Interviewer: The target is an HTH arsR-type domain-containing protein: MTMPSTPMALAASAHKASRLLKLMASEQRLMILCKLSEAEQSAGELTELVGLSQGAASQHLQKMRSEGLVDTRRDAQTIYYRLADDAARQVIDLLCNIYGKGD

The starting nanobody, numbered sequentially along its chain, is: EVQLLESGGGLVQPGGSLRLSCAASGFDFSTWAMSWVRQAPGKGPEWVSGIYAQGDFIYYADSVKGRFTISRDNSKNTLYLQMNSLRAEDTAVYYCARGRGLRYPRGIAYRGQGTLVTVSS

Folding the sequences together gives this model.
Amino acid sequence: MTMPSTPMALAASAHKASRLLKLMASEQRLMILCKLSEAEQSAGELTELVGLSQGAASQHLQKMRSEGLVDTRRDAQTIYYRLADDAARQVIDLLCNIYGKGD
Amino acid sequence: EVQLLESGGGLVQPGGSLRLSCAASGFDFSTWAMSWVRQAPGKGPEWVSGIYAQGDFIYYADSVKGRFTISRDNSKNTLYLQMNSLRAEDTAVYYCARGRGLRYPRGIAYRGQGTLVTVSS
Repeated sequence: MTMPSTPMALAASAHKASRLLKLMASEQRLMILCKLSEAEQSAGELTELVGLSQGAASQHLQKMRSEGLVDTRRDAQTIYYRLADDAARQVIDLLCNIYGKGD
Repeated sequence: EVQLLESGGGLVQPGGSLRLSCAASGFDFSTWAMSWVRQAPGKGPEWVSGIYAQGDFIYYADSVKGRFTISRDNSKNTLYLQMNSLRAEDTAVYYCARGRGLRYPRGIAYRGQGTLVTVSS
């Protein structure tokens, strides 16, 4: 019997990482996540950022929320989105360092 | 205009403690991540710690973990750094910065004038 717990543990980790990367592999979702790593944003602000219809932007936000990448808080009539996943934050930090200009 | 004003620096003996404050104005502090960055004499900036808007994610450089505690009070638009067990290598000008400050120290867009911390040994 080979070491099924070790190969199974590696496969489970690879599956979890692959799922995260697939969720982040959208230009619009990456733009949203990068902005949220700096500051909380309303749905309207995020919609304007990505240049989509409100419905299309809402679909991205709902997907990321259902998967735990973002969550929300309410301030009066405004719902603010915020980054909720530490692994996503670390990936965004790396990508912004590689591709972004800081100043 | 965005303004960040650090205070609380001074001369302290090794093993001592200091608490830094950063008063923020000109932006909605309660929605922004904030960070501390330091610059020792003759060196480049070094990221120290960061905190998300609601205080739910907090990060430290390995060099300060366990000794420094970042916190914020959104009702007072103020960021804090409690520094314990200070060492000579902690001597630097400490800056408050808007944004996460990147754990890889690039792109510090807004920071204050800084407050000097000197740890004499």

Designer: All structures and binding outcomes here are computed rather than measured.

Interviewer: What does Tyr52→Gln/Ala53→His do in the binder's CDR2?

Designer: It ranks worse than the start. Tyr52 originally rests against target Ser37, Leu83 and Arg89, and Ala53 against Glu40. The mutant cannot be placed reliably, so neither mutation can be singled out.

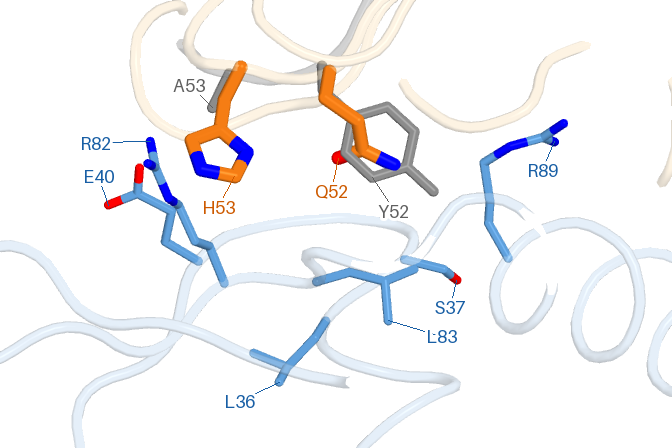
Tyr52→Gln/Ala53→His, with old side chains gray, new ones orange, and target residues, including Ser37, Glu40 and Leu83, blue. Throughout, dashed lines are the polar contacts of just the one model drawn; a bond that most other predictions lack is treated as absent in the text.

Interviewer: And Tyr52→Arg alone?

Designer: Computed binding goes down. The binding position is again uncertain, but arginine apparently cannot replace the aromatic ring.

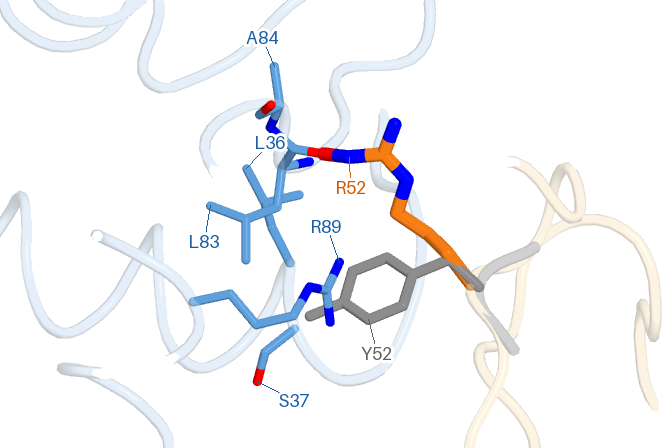
Tyr52→Arg beside target Ser37, Leu83 and Arg89.

Interviewer: What about Tyr104→Leu/Ala109→Ser in CDR3?

Designer: It ranks about the same, so the start remains the current lead. Position 104 goes from grazing target Asn97 to grazing Glu38 and Cys96, while 109 makes no lasting contact either way.

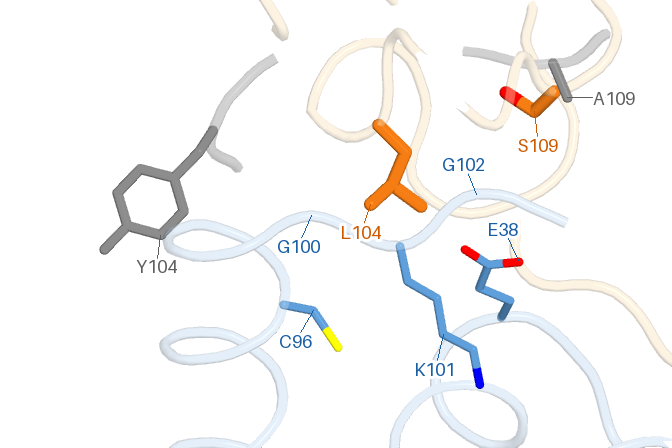
Tyr104→Leu/Ala109→Ser near target Glu38 and Cys96, with the old binder overlaid on the new pose.

Interviewer: How does Ala53→Ser/Phe57→Val fare?

Designer: It is predicted to bind more tightly and becomes the current lead. Ser53 stays against target Glu40 and adds a hydrogen bond to it, while position 57 shifts from target Asp86 to Arg89. A hydroxyl suits a carboxylate neighbour, though either mutation could be responsible.

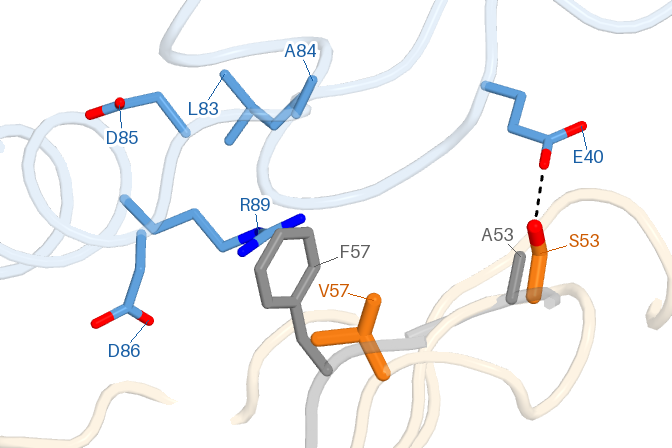
Ala53→Ser/Phe57→Val with target Glu40, Asp86 and Arg89.

Interviewer: And Ser30→Met/Asp56→Ser?

Designer: That design ranks worse. In the current lead, Ser30 only brushes target Arg73, while Asp56 forms a salt bridge with target Arg82. Removing that charge may be the cost, but there is no dependable structure to check.

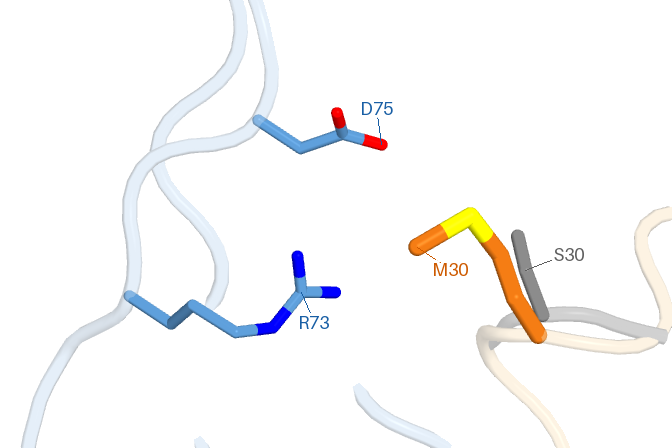
Ser30→Met near target Arg73 and Asp75.

Interviewer: What happens with Thr31→Arg in CDR1?

Designer: Computed binding goes up, and the mutation is kept. Like threonine, arginine pairs backbones with target Glu40 and lies against Tyr80. It adds another hydrogen bond to the Glu40 backbone and a salt bridge with target Glu45, so its reach and positive charge probably suit this acidic patch.

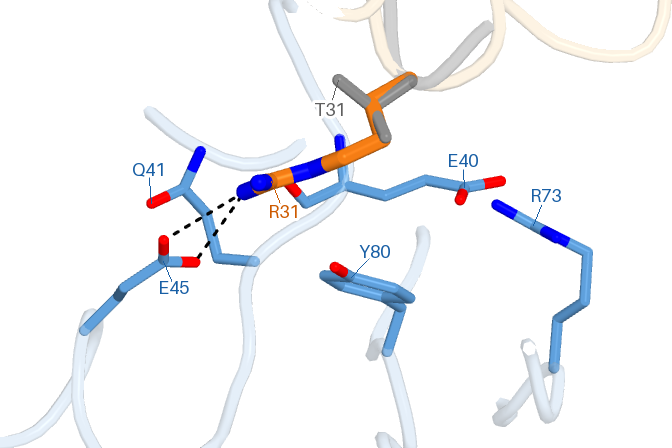
Thr31→Arg with target Glu40, Glu45 and Tyr80.

Interviewer: And Gly99→Ser in CDR3?

Designer: It ranks far better and becomes the current lead. Glycine has no steady contact and serine merely skims target Glu38, which hardly explains the gain. Elsewhere, binder Tyr52 gains hydrogen bonds to the backbones of target Leu36 and Leu83 and contact with Arg82, while binder Arg100 loses packing against target Ser37 and a salt bridge with Asp93. Serine, being less flexible, may change how the loops settle.

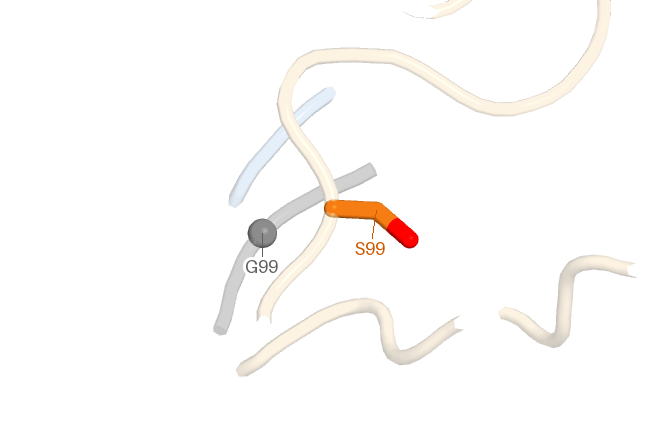
Gly99→Ser, with no target residue close enough to draw.

Interviewer: What does Val57→Phe/Tyr59→Ala do?

Designer: It is predicted to bind better, and both mutations carry forward. Valine meets only target Arg89, whereas the restored phenylalanine spans Ala84, Asp86 and Arg89. Ala59 gives up tyrosine's hydrogen bond to Asp86 and contact with Arg89, and binder Gly101 gains a backbone hydrogen bond with target Ser37. Perhaps the ring fits better without a bulky neighbour, but neither mutation is isolated.

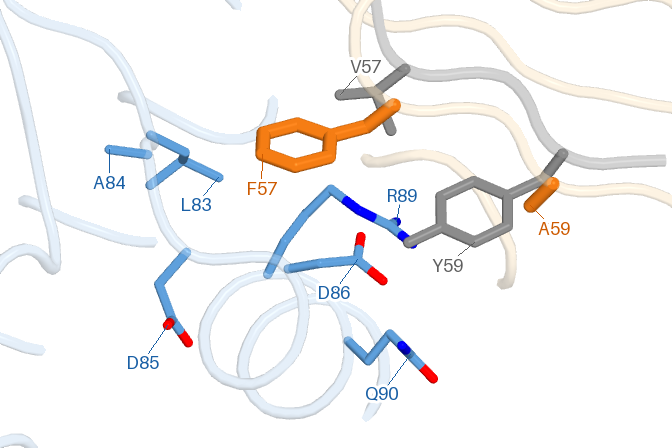
Val57→Phe/Tyr59→Ala beside target Ala84, Asp86 and Arg89.

Interviewer: How about Leu102→Gly in CDR3?

Designer: Computed binding is essentially unchanged, and the current lead stays. Leucine touches target Arg89 and bonds through its backbone to Asp93; glycine scarcely reaches either. Binder Arg100 regains its salt bridge with Asp93, possibly compensating.

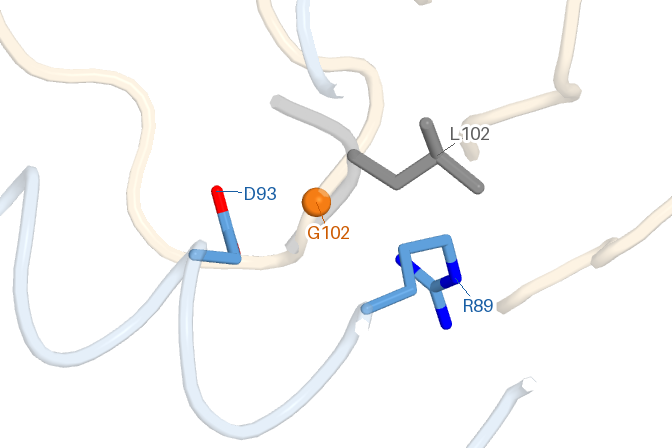
Leu102→Gly with target Arg89 and Asp93.

Interviewer: And Tyr52→Met?

Designer: It is predicted to bind far more weakly. Methionine contacts target Ser37 and Arg89 but cannot reproduce tyrosine's hydrogen bonds to the Leu36 and Leu83 backbones. Hydrophobic bulk alone seems insufficient here.

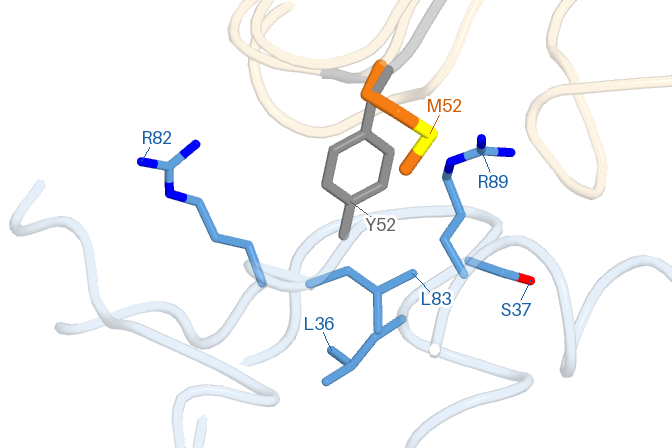
Tyr52→Met among target Leu36, Ser37, Leu83 and Arg89.

Interviewer: What about Ser99→Ala/Gly107→Thr?

Designer: It ranks level with the current lead and is not kept. Alanine skims target Glu38 as serine does, and position 107 still has no steady partner. This suggests the hydroxyl at 99 is dispensable.

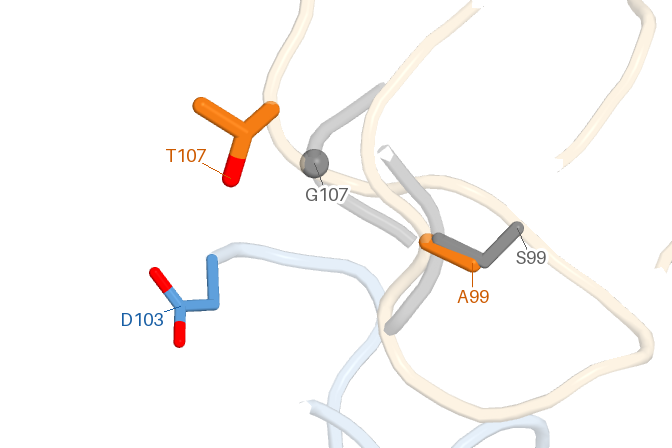
Ser99→Ala/Gly107→Thr with target Asp103.

Interviewer: How does Tyr52→Asp/Gln54→Tyr compare?

Designer: Computed binding goes down sharply. Asp52 forms a salt bridge with target Arg89 but loses tyrosine's packing and hydrogen bonds. Position 54 keeps target Arg73 and trades Arg82 for Glu40. The new charge pair seems a poor substitute for the ring, though Tyr54 may also hurt.

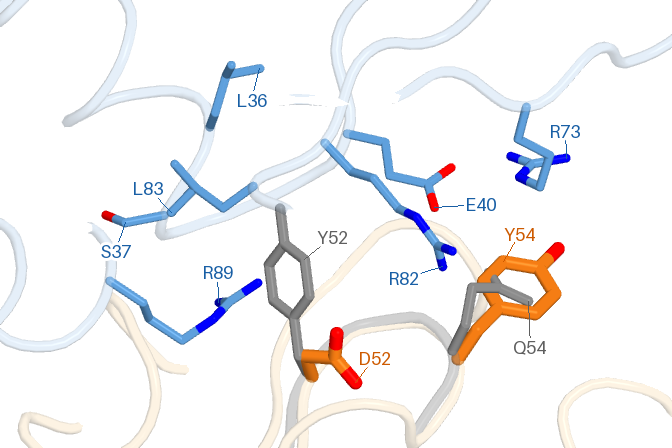
Tyr52→Asp/Gln54→Tyr with target Glu40, Arg73, Arg82 and Arg89.

Interviewer: And Ser30→Gly/Phe57→Ile?

Designer: It ranks far worse. Isoleucine retains target Arg89 but loses Ala84 and Asp86, and binder Tyr52 and Ser53 lose contacts with target Arg82. A branched side chain may cover this surface less well than a flat ring. Position 30 hardly touches the target either way, although glycine could loosen CDR1.

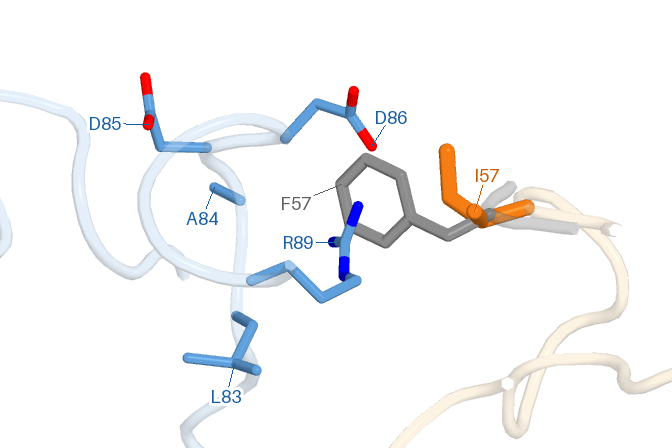
Phe57→Ile beside target Ala84, Asp86 and Arg89.

Interviewer: What comes of Gly101→Tyr/Leu102→Gln?

Designer: Predicted binding holds about steady, so neither is kept. Tyr101 replaces glycine's backbone pairing with target Ser37 by side-chain hydrogen bonds to Ser37 and the Cys34 backbone, and leans on Glu38 and Cys96. Gln102 lets go of target Arg89 and Asp93. Gains and losses may cancel.

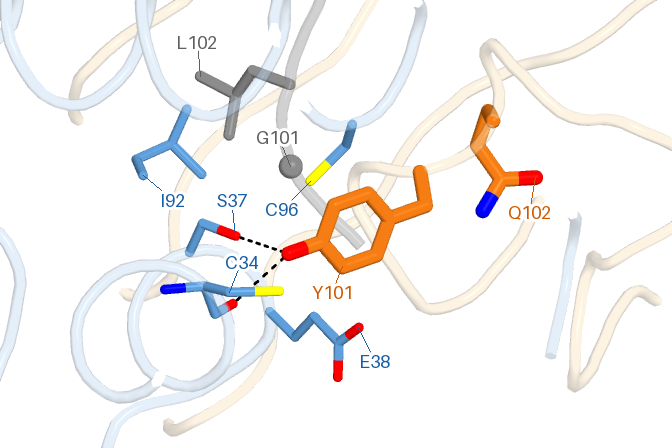
Gly101→Tyr/Leu102→Gln near target Cys34, Ser37, Glu38 and Cys96, with the old binder overlaid on the new pose.

Interviewer: And Tyr52→Ser/Ser99→Ala?

Designer: It is predicted to bind worse. Ser52 loses the bonds to target Leu36 and Leu83 and only grazes Arg89, while Ala99 makes marginal contact. Since Ala99 is tolerated in another design, the likelier cause is serine being too short at 52.

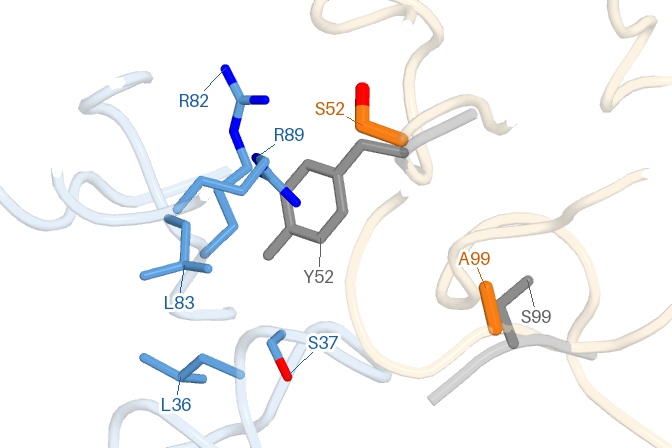
Tyr52→Ser/Ser99→Ala with target Leu36, Leu83 and Arg89.

Interviewer: What about Leu102→Gln alone?

Designer: It ranks about the same. Glutamine rests against target Asp93, giving up the backbone bond to it and the contact with Arg89. Leucine appears unnecessary here.

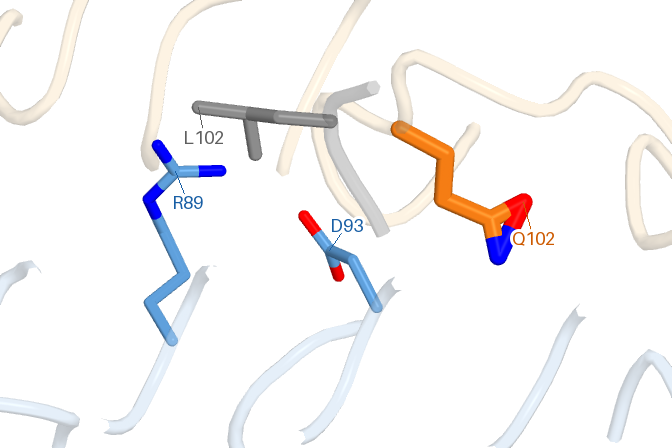
Leu102→Gln with target Arg89 and Asp93.

Interviewer: Which design ranks best overall?

Designer: The one carrying Thr31→Arg/Ala53→Ser/Tyr59→Ala/Gly99→Ser, predicted to bind far more tightly than the start, with a confidently modelled interface: EVQLLESGGGLVQPGGSLRLSCAASGFDFSRWAMSWVRQAPGKGPEWVSGIYSQGDFIAYADSVKGRFTISRDNSKNTLYLQMNSLRAEDTAVYYCARSRGLRYPRGIAYRGQGTLVTVSS

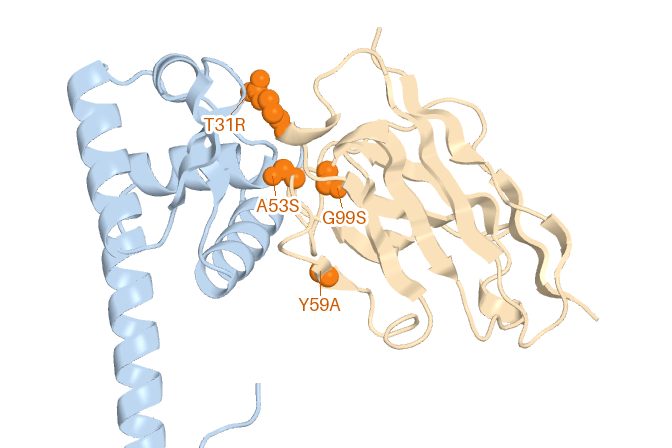
The whole final complex, with the target pale blue, the binder pale orange and side chains that differ from the start as orange spheres.

Interviewer: What does this target want from a binder?

Designer: The predictions favor tyrosine at binder position 52, with its ring against target Ser37, Arg82 and Leu83 and its hydroxyl bonded to the target backbone. They favor arginine at 31, reaching target Glu45, and serine or probably alanine over glycine at 99.

With evidence only from paired mutations, they also favor a small hydroxyl at 53 for target Glu40, an acid at 56 for target Arg82, and phenylalanine at 57 across target Ala84, Asp86 and Arg89, alongside alanine at binder position 59.

Binder positions 101, 102, 104, 107 and 109 tolerate the mutations tried. The predictions argue against replacing Tyr52 and, less directly, against removing the charge at 56 or swapping Phe57 for a branched side chain once 59 is small.